Changes to a minibinder against a Bacillales PHP domain-containing protein

A phenylalanine near the start of the target chain sits in a loop among isoleucines and another phenylalanine, forming a hydrophobic patch with aspartates at its edge. The target is a PHP domain-containing protein from Bacillales, and the sequence may be just one domain of it.

Target sequence: MNIDFHTHIKLSKKSSFSPKYCQEMVTEAKAVGLDAFALTEHFNTSNFLEVYDYLDSQFPYQEDYYSVEGLKIFPGMEVDVKEIGHILIISRRESILEMFHHLKPHLEENNFIPFSDLMNLTESFDVIKIGGHPFRPGTPLTQHEPEQLKRLDALDLNGKDLHSLGIEVNQEKCTASQRN

Starting minibinder, 69 residues: SLIEEFRELMEKFKRQGGMTEEEAEELKDIVAMMFLELLLNRNSPENKELAEAIHEGNQAILEHYLENQ

Here is the predicted structure of the unmutated complex.
């Protein structure tokens, strides 16, 4: 079973959504052997709702996911927070769409939602909350209060990110531990 | 089980004080399978333990990173 919980649709620089981008996403997922993925498109992309309008019109929804040519596509979004960083939200379609409507005032960089307010919003929903690439220097989550970060369900870890930030120091510690 | 595999990898991380790139990719794959189980079986009693295991492991990684800043 192969799954990816951090996926975006590629869109043209033209402002219109097209079914072609959805078909390309499905084709790429099949080519790499995915069985499922969470569609965590940036919440402030201009076509965010158009993707769901398309999926709703074309594919059956199976309570928790869209069934798309043998793939399971889980509804989701990637949210920018005021204190810097990205939070992946994965849930049922109705919950994602309702949370998106609550997030509409916060689409612009100068008014991104505070982290704690996003966590408060999610309390009303059955969702998975993932800290996106938490150690990446451009969008780190490590500057948040540790107690607030405990409200996340998980971290989206990338092997290269972990290696570059922790493993170089940890390789020295691993060598010392192995001497024991 | 997925929980046992995850916990074994997390104990190795704690013992070594880090992980290799290969171990990090293995952890990502295990967590992805655990999340799929959570999404497909939201109301099962087993999913509470699964969610707790993921939370514990990721908090350990976060705490390790913060301690080494």
């Amino acid at each position: 079973m192969n799954i990816d919980f951090h996926t975006h649709i590629k869109l043209s620089k033209k402002s219109s959504f097209s079914p072609k981008y959805c078909q390309e996403m499905v084709t790429e997922a099949k080519a790499v052997g995915l069985d499922a993925f969470a569609l965590t498109e940036h919440f402030n992309t201009s076509n965010f709702l158009e993707v769901y309008d398309y999926l709703d019109s074309q594919f059956p929804y199976q309570e928790d996911y869209y069934s798309v040519e043998g793939l399971k596509i889980f509804p989701g979004m990637e949210v920018d927070v005021k204190e810097i960083g990205h939070i992946l939200i994965i849930s049922r379609r109705e919950s994602i769409l309702e949370m998106f409507h609550h997030l509409k005032p916060h689409l612009e960089e100068n008014n991104f939602i505070p982290f704690s307010d996003l966590m408060n919003l999610t309390e009303s929903f059955d969702v998975i909350k993932i800290g996106g690439h938490p150690f990446r220097p451009g969008t780190p989550l490590t500057q948040h209060e540790p107690e607030q970060l405990k409200r996340l369900d998980a971290l989206d870890l990338n092997g290269k990110d972990l290696h570059s930030l922790g493993i170089e120091v940890n390789q020295e510690k691993c060598t010392a531990s192995q001497r024991n | 089980s997925l929980i046992e595999e995850f916990r074994e990898l997390m104990e190795k991380f704690k013992r070594q004080g880090g992980m290799t790139e290969e171990e990090a990719e293995e952890l990502k794959d295990i967590v992805a399978m655990m999340f799929l189980e959570l999404l497909l079986n939201r109301n099962s009693p087993e999913n509470k333990e699964l969610a707790e295991a993921i939370h514990e492991g990721n908090q350990a990684i976060l705490e390790h990173y913060l301690e080494n800043q």

All structures and binding effects described here are computed predictions, and none has been measured.

At the start, binder helix 2 lays Phe35, Leu36 and Leu39 across the patch around target Phe5, Phe74 and Ile128. Binder Arg42, in the following loop, pairs with target Asp64 and Asp126, while helix 3 runs past target Leu149, Lys150 and Ala154. Every change is made in the binder, on the running best.

1. L39I, in helix 2, leaves predicted affinity about the same. Isoleucine keeps leucine's contacts with target Phe5, Phe74 and Ile128 and trades Ile90 for Asp64. The patch seems to tolerate different branching in a hydrocarbon side chain of the same size. The starting design remains the running best.

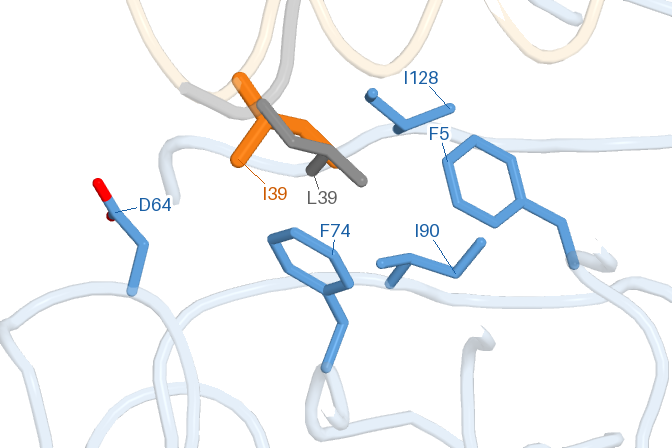
L39I is shown with the old side chain in gray, the new one in orange, and target Phe5, Asp64, Phe74, Ile90 and Ile128 in blue. Throughout, dashed lines are the polar contacts of just the one model drawn; the text goes by what most predictions agree on, which may be fewer bonds.

2. With Q59M, in helix 3, predicted affinity increases. Glutamine rests against target Lys150, and methionine keeps that contact while also reaching Leu155. A flexible nonpolar side chain probably suits the leucine and the lysine's hydrocarbon stem better than an amide does. Met59 is carried forward.

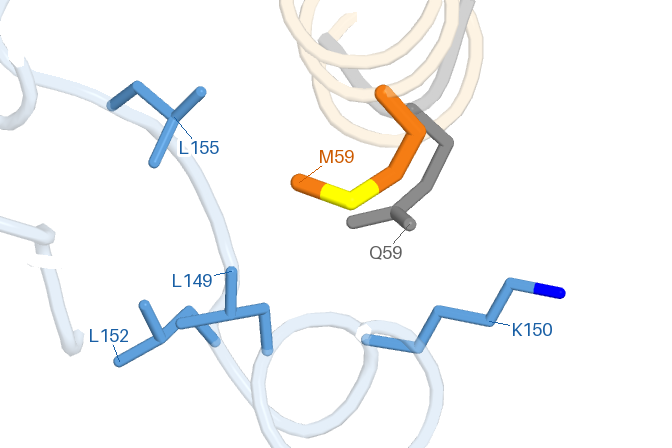
Q59M is shown beside target Leu149, Lys150, Leu152 and Leu155.

3. M19F, in the loop before helix 2, together with L66Y in helix 3, is computed to be favorable. Met19 only grazes target Leu162 and Gly166, whereas the phenyl ring settles against Leu162. Tyr66 keeps leucine's contact with target Thr142, hydrogen-bonds to its backbone and leans on Pro146. Either aromatic could account for the gain, and both join the running best.

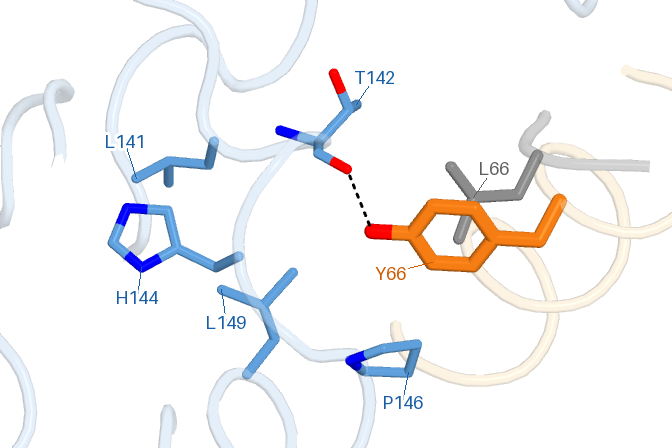
L66Y is shown near target Leu141, Thr142, His144, Pro146 and Leu149.

4. A24V and F35M, both in helix 2, are computed to be roughly neutral. Val24 retains alanine's contact with target Leu162 but loses Gly159. Met35 covers target Phe5, Ile128 and Ile130 as the ring did, giving up Ala154. Position 35 may therefore not need an aromatic, although the changes could be offsetting each other. Neither is kept.

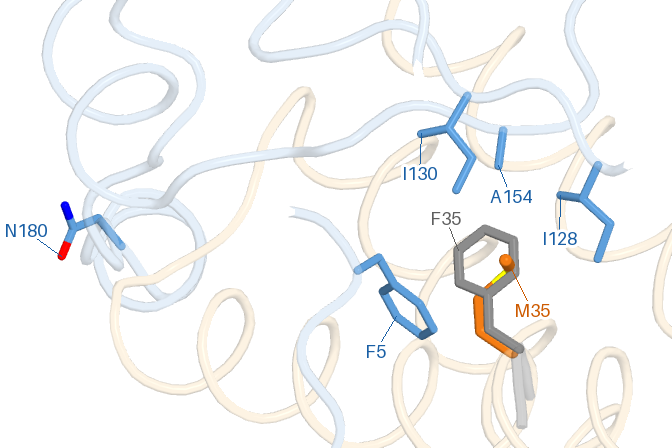
F35M is shown among target Phe5, Ile128, Ile130 and Ala154.

5. With F13K in helix 1 and N58R in helix 3, predicted affinity decreases sharply. This candidate cannot be placed reliably on the target, so its new contacts are unknown. Asn58 had fitted against target Ala154 and Leu155, hydrogen-bonding to the latter's backbone, and arginine may be too long for that spot. Phe13 had no persistent target contact but might support the binder's own fold. Both changes are discarded.

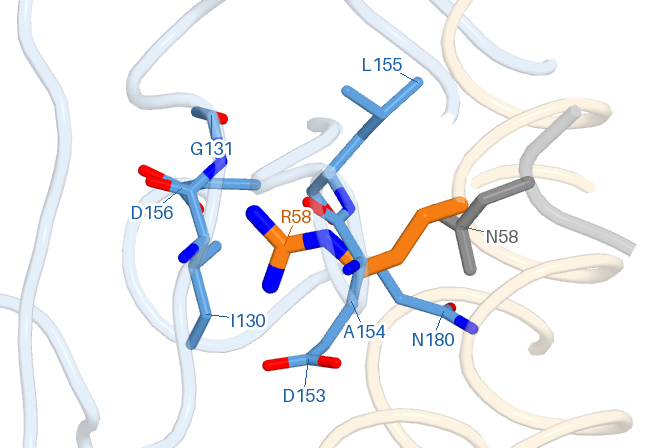
N58R, laid onto the earlier design's pose, is shown near target Asp153, Ala154, Leu155 and Asp156.

6. Combining F19L in the loop with L39S in helix 2 is computed to be unfavorable. Leu19 merely brushes target Leu162 and His163, where the ring lay against Leu162. Ser39 keeps target Phe74 but loses Phe5, Ile90 and Ile128. Nonpolar contact shrinks at both places, so either could explain the decline, and the running best stands.

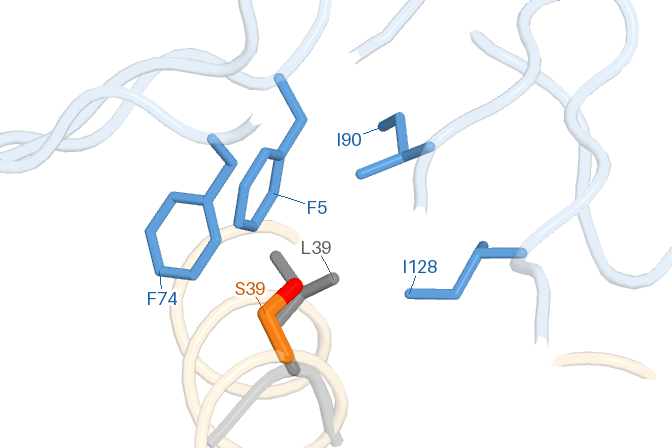
L39S is shown facing target Phe5, Phe74, Ile90 and Ile128.

7. K28Q, in helix 2, makes little difference to predicted affinity. Lysine has no consistent partner in the running best, while glutamine touches target Asn158 and hydrogen-bonds to the backbone of Gly159. The contacts alone do not explain why nothing is gained, though a new hydrogen bond often just replaces one to water. Lys28 stays.

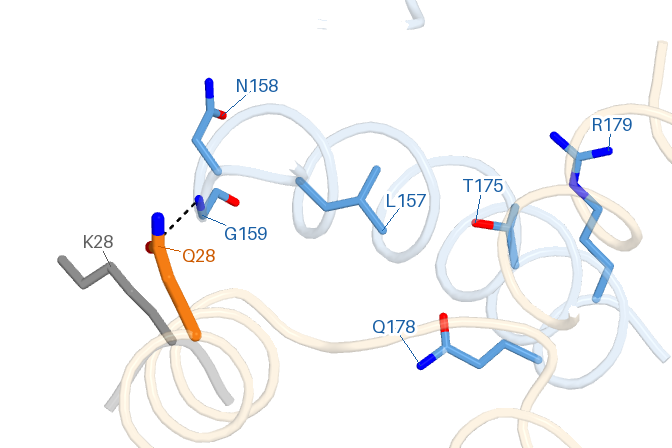
K28Q is shown alongside target Leu157, Asn158 and Gly159.

8. L39R, in helix 2, leaves predicted affinity essentially unchanged. Arginine gives up target Phe5 and Ile90, keeps Phe74 and Ile128, and adds Ser91. It also forms salt bridges with target Asp64 and Asp126 and a hydrogen bond to the Asp126 backbone. These polar gains plausibly balance the lost packing and the nearby positive charge of target Arg92. Leu39 is retained.

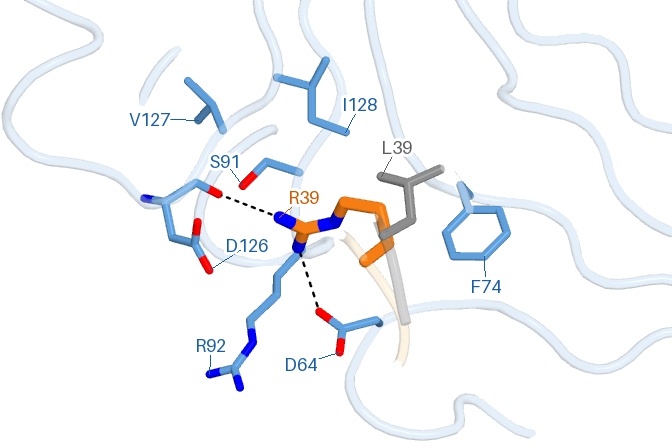
L39R is shown with target Asp64, Phe74, Arg92, Asp126 and Ile128.

9. F19V in the loop and L40Y in helix 2 are together computed to be strongly unfavorable. Valine only skims target Leu162 and His163, losing the ring's fuller contact with Leu162. Tyr40 keeps target Tyr65 and Phe74 and adds Lys72, but binder Leu36 comes off Phe74. The bulkier tyrosine may disturb its neighbor, or the missing ring at 19 may be responsible. The candidate is set aside.

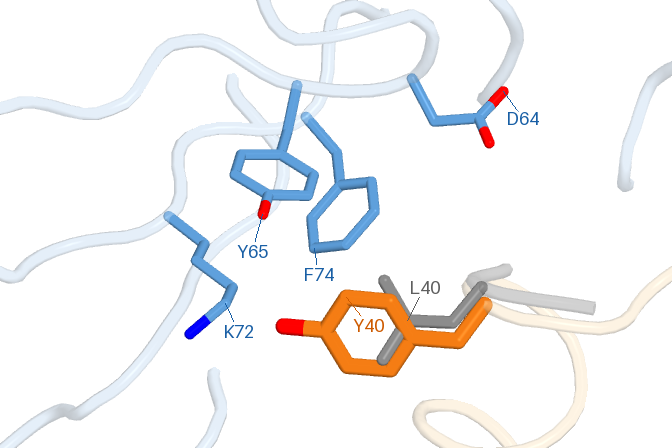
L40Y is shown beside target Asp64, Tyr65, Lys72 and Phe74.

10. When A32N and F35L are made in helix 2, predicted affinity increases. Position 32 shifts from target Ile3 to Phe5, and Leu35 keeps target Phe5 and Ile128 while releasing Ile130 and Ala154. Elsewhere, binder Lys28 gains a salt bridge to target Asp156, and binder Arg42 comes to rest against target Arg92. The helix may be seating differently, though neither change can be credited alone. Both are carried forward.

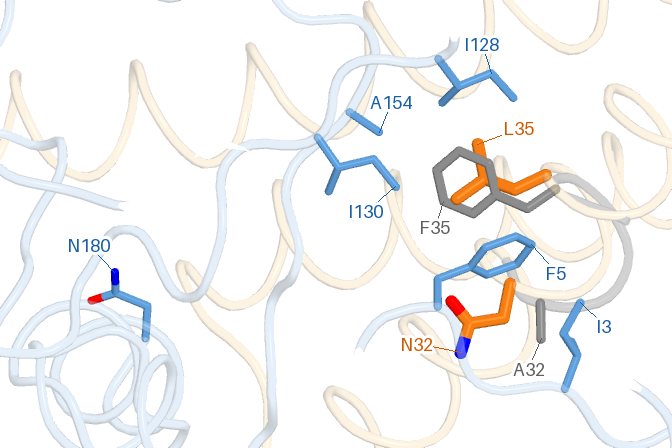
F35L and A32N are shown with target Ile3, Phe5, Ile128, Ile130 and Ala154.

11. L36A in helix 2 with L62M in helix 3 brings a large decrease in predicted affinity. Leu36 spans target Met1, Ile3 and Phe74, whereas alanine reaches only Ile3. Met62 keeps target Phe135 and exchanges Leu149 for Thr142 and Leu155. Meanwhile, target Leu155 loses its hydrogen bond with binder Asn58 and its contact with binder Met59. A gap at 36 and disruption along helix 3 are both plausible causes, and neither change survives.

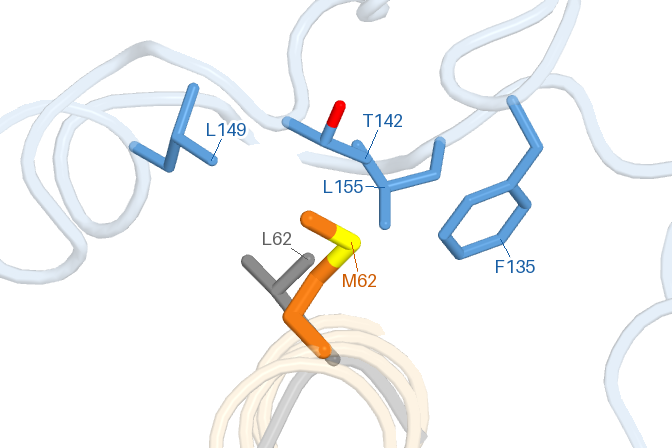
L62M is shown among target Phe135, Thr142, Leu149 and Leu155.

12. For E25S in helix 2 plus I54V in helix 3, predicted affinity decreases. Glu25 hydrogen-bonds to the backbone of target Gly159, which the shorter serine scarcely reaches. Val54 meets target Ala154 as isoleucine did, but binder Asn58 again loses its bond to the target Leu155 backbone. The missing hydrogen bonds may underlie the decline. The running best is unchanged.

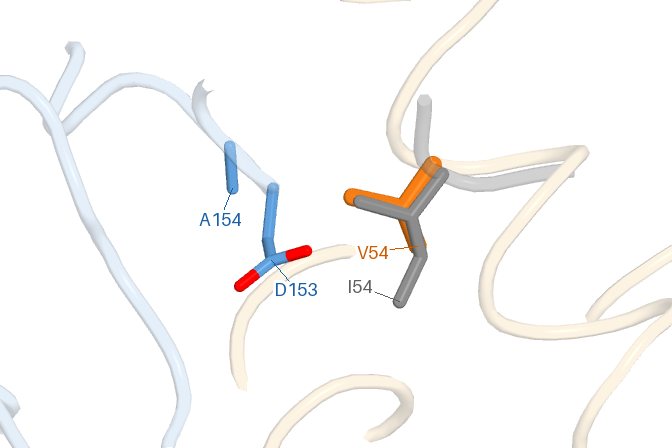
I54V is shown next to target Asp153 and Ala154.

13. R42P, in the loop after helix 2, is computed to be unfavorable. Arginine makes salt bridges to target Asp64 and Asp126 and a hydrogen bond to the Asp126 backbone, while proline makes no lasting contact. Losing this polar anchor is the likely cost, although proline also constrains the loop, and contacts shift elsewhere in the interface. Arg42 stays.

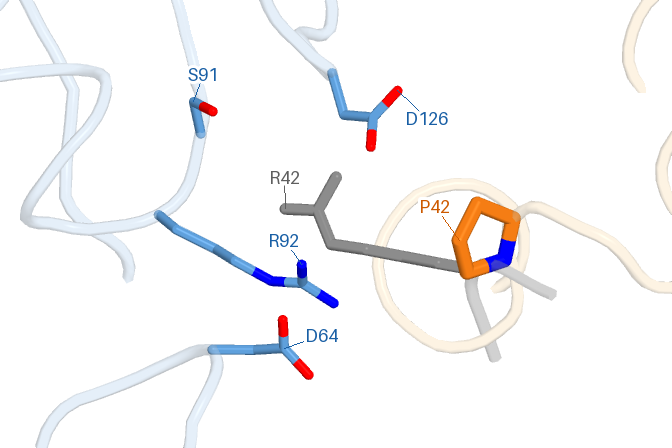
R42P is shown near target Asp64, Ser91, Arg92 and Asp126.

14. After L38V, in helix 2, predicted affinity holds about level. The shorter valine largely withdraws from target Ile128. Binder Arg42 loses its salt bridge to target Asp64 but also moves clear of the like-charged target Arg92, effects that may cancel. Leu38 is kept.

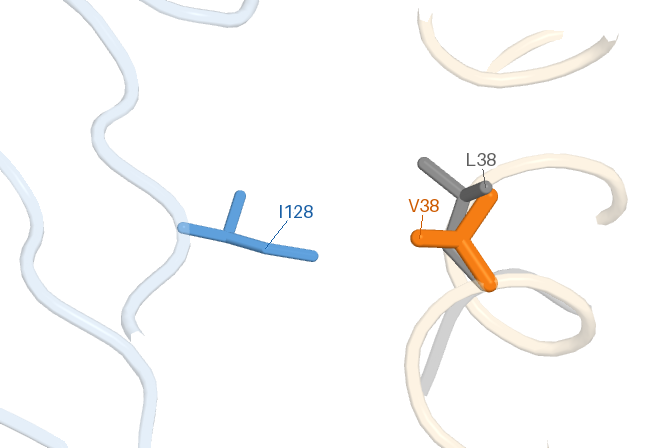
L38V is shown opposite target Ile128.

15. A24G and V31T, both in helix 2, increase predicted affinity. Glycine loosens alanine's contacts with target Gly159 and Leu162, and position 31 has no regular target partner as either valine or threonine. Nearby, binder Phe19 regains a contact with target Leu162 that had lapsed and adds a backbone hydrogen bond to His163, while binder Glu21 reaches target Lys160. Binder Lys28 and Met59 lose target Asp156 and Leu155, respectively. Removing a methyl group may let the neighboring loop approach, but a contribution from Thr31 cannot be excluded. Both changes are kept.

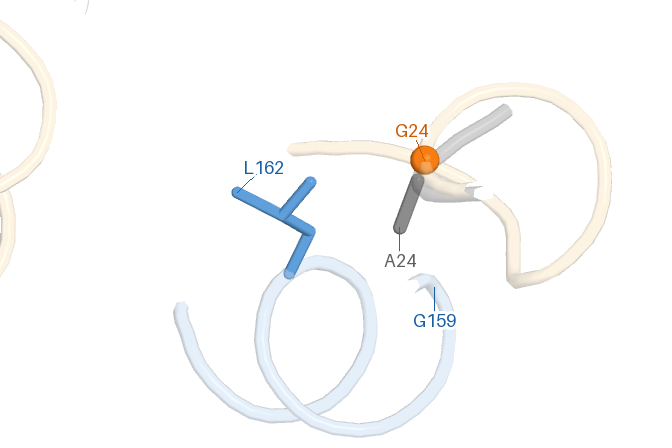
A24G is shown beside target Gly159 and Leu162.

Candidate 15 is the best overall. It carries M19F, A24G, V31T, A32N, F35L, Q59M and L66Y, its predicted affinity is far above that of the start, and its interface is modelled with confidence.

Final sequence: SLIEEFRELMEKFKRQGGFTEEEGEELKDITNMMLLELLLNRNSPENKELAEAIHEGNMAILEHYYENQ

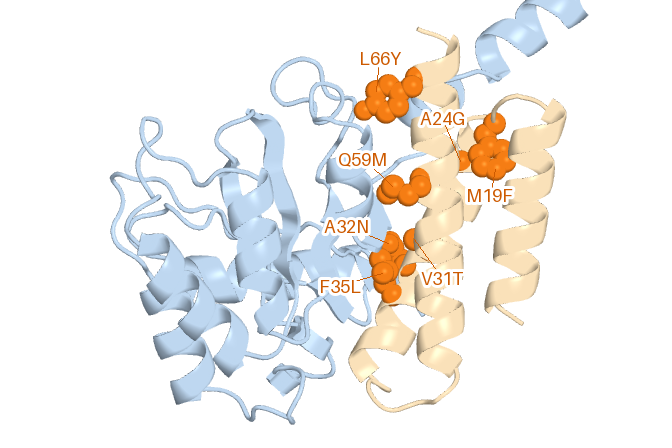
The final complex is shown with the target in pale blue, the binder in pale orange, and side chains that differ from the start as orange spheres.

The predictions favor a binder that covers the patch around target Phe5, Phe74 and Ile128 with substantial nonpolar side chains, here leucines at 35, 36, 39 and 40. Position 35 need not be aromatic, and 39 also accepts isoleucine or an arginine that reaches the target aspartates. Arginine is favored at 42, beside target Asp126. Elsewhere, the favored design has phenylalanine at 19 against target Leu162, methionine at 59 against Lys150, and tyrosine at 66 against Thr142 and Pro146. Polar Glu25 and Asn58 of the binder hydrogen-bond to the target backbone, and glycine at 24 is favored in company with Thr31.

The clearest thing to avoid is proline at 42. The predictions also disfavor candidates that shrink binder position 19, cut 36 or 39 down to a small residue, shorten Glu25 or put arginine at 58, although each of those warnings comes from paired changes whose separate effects are unknown.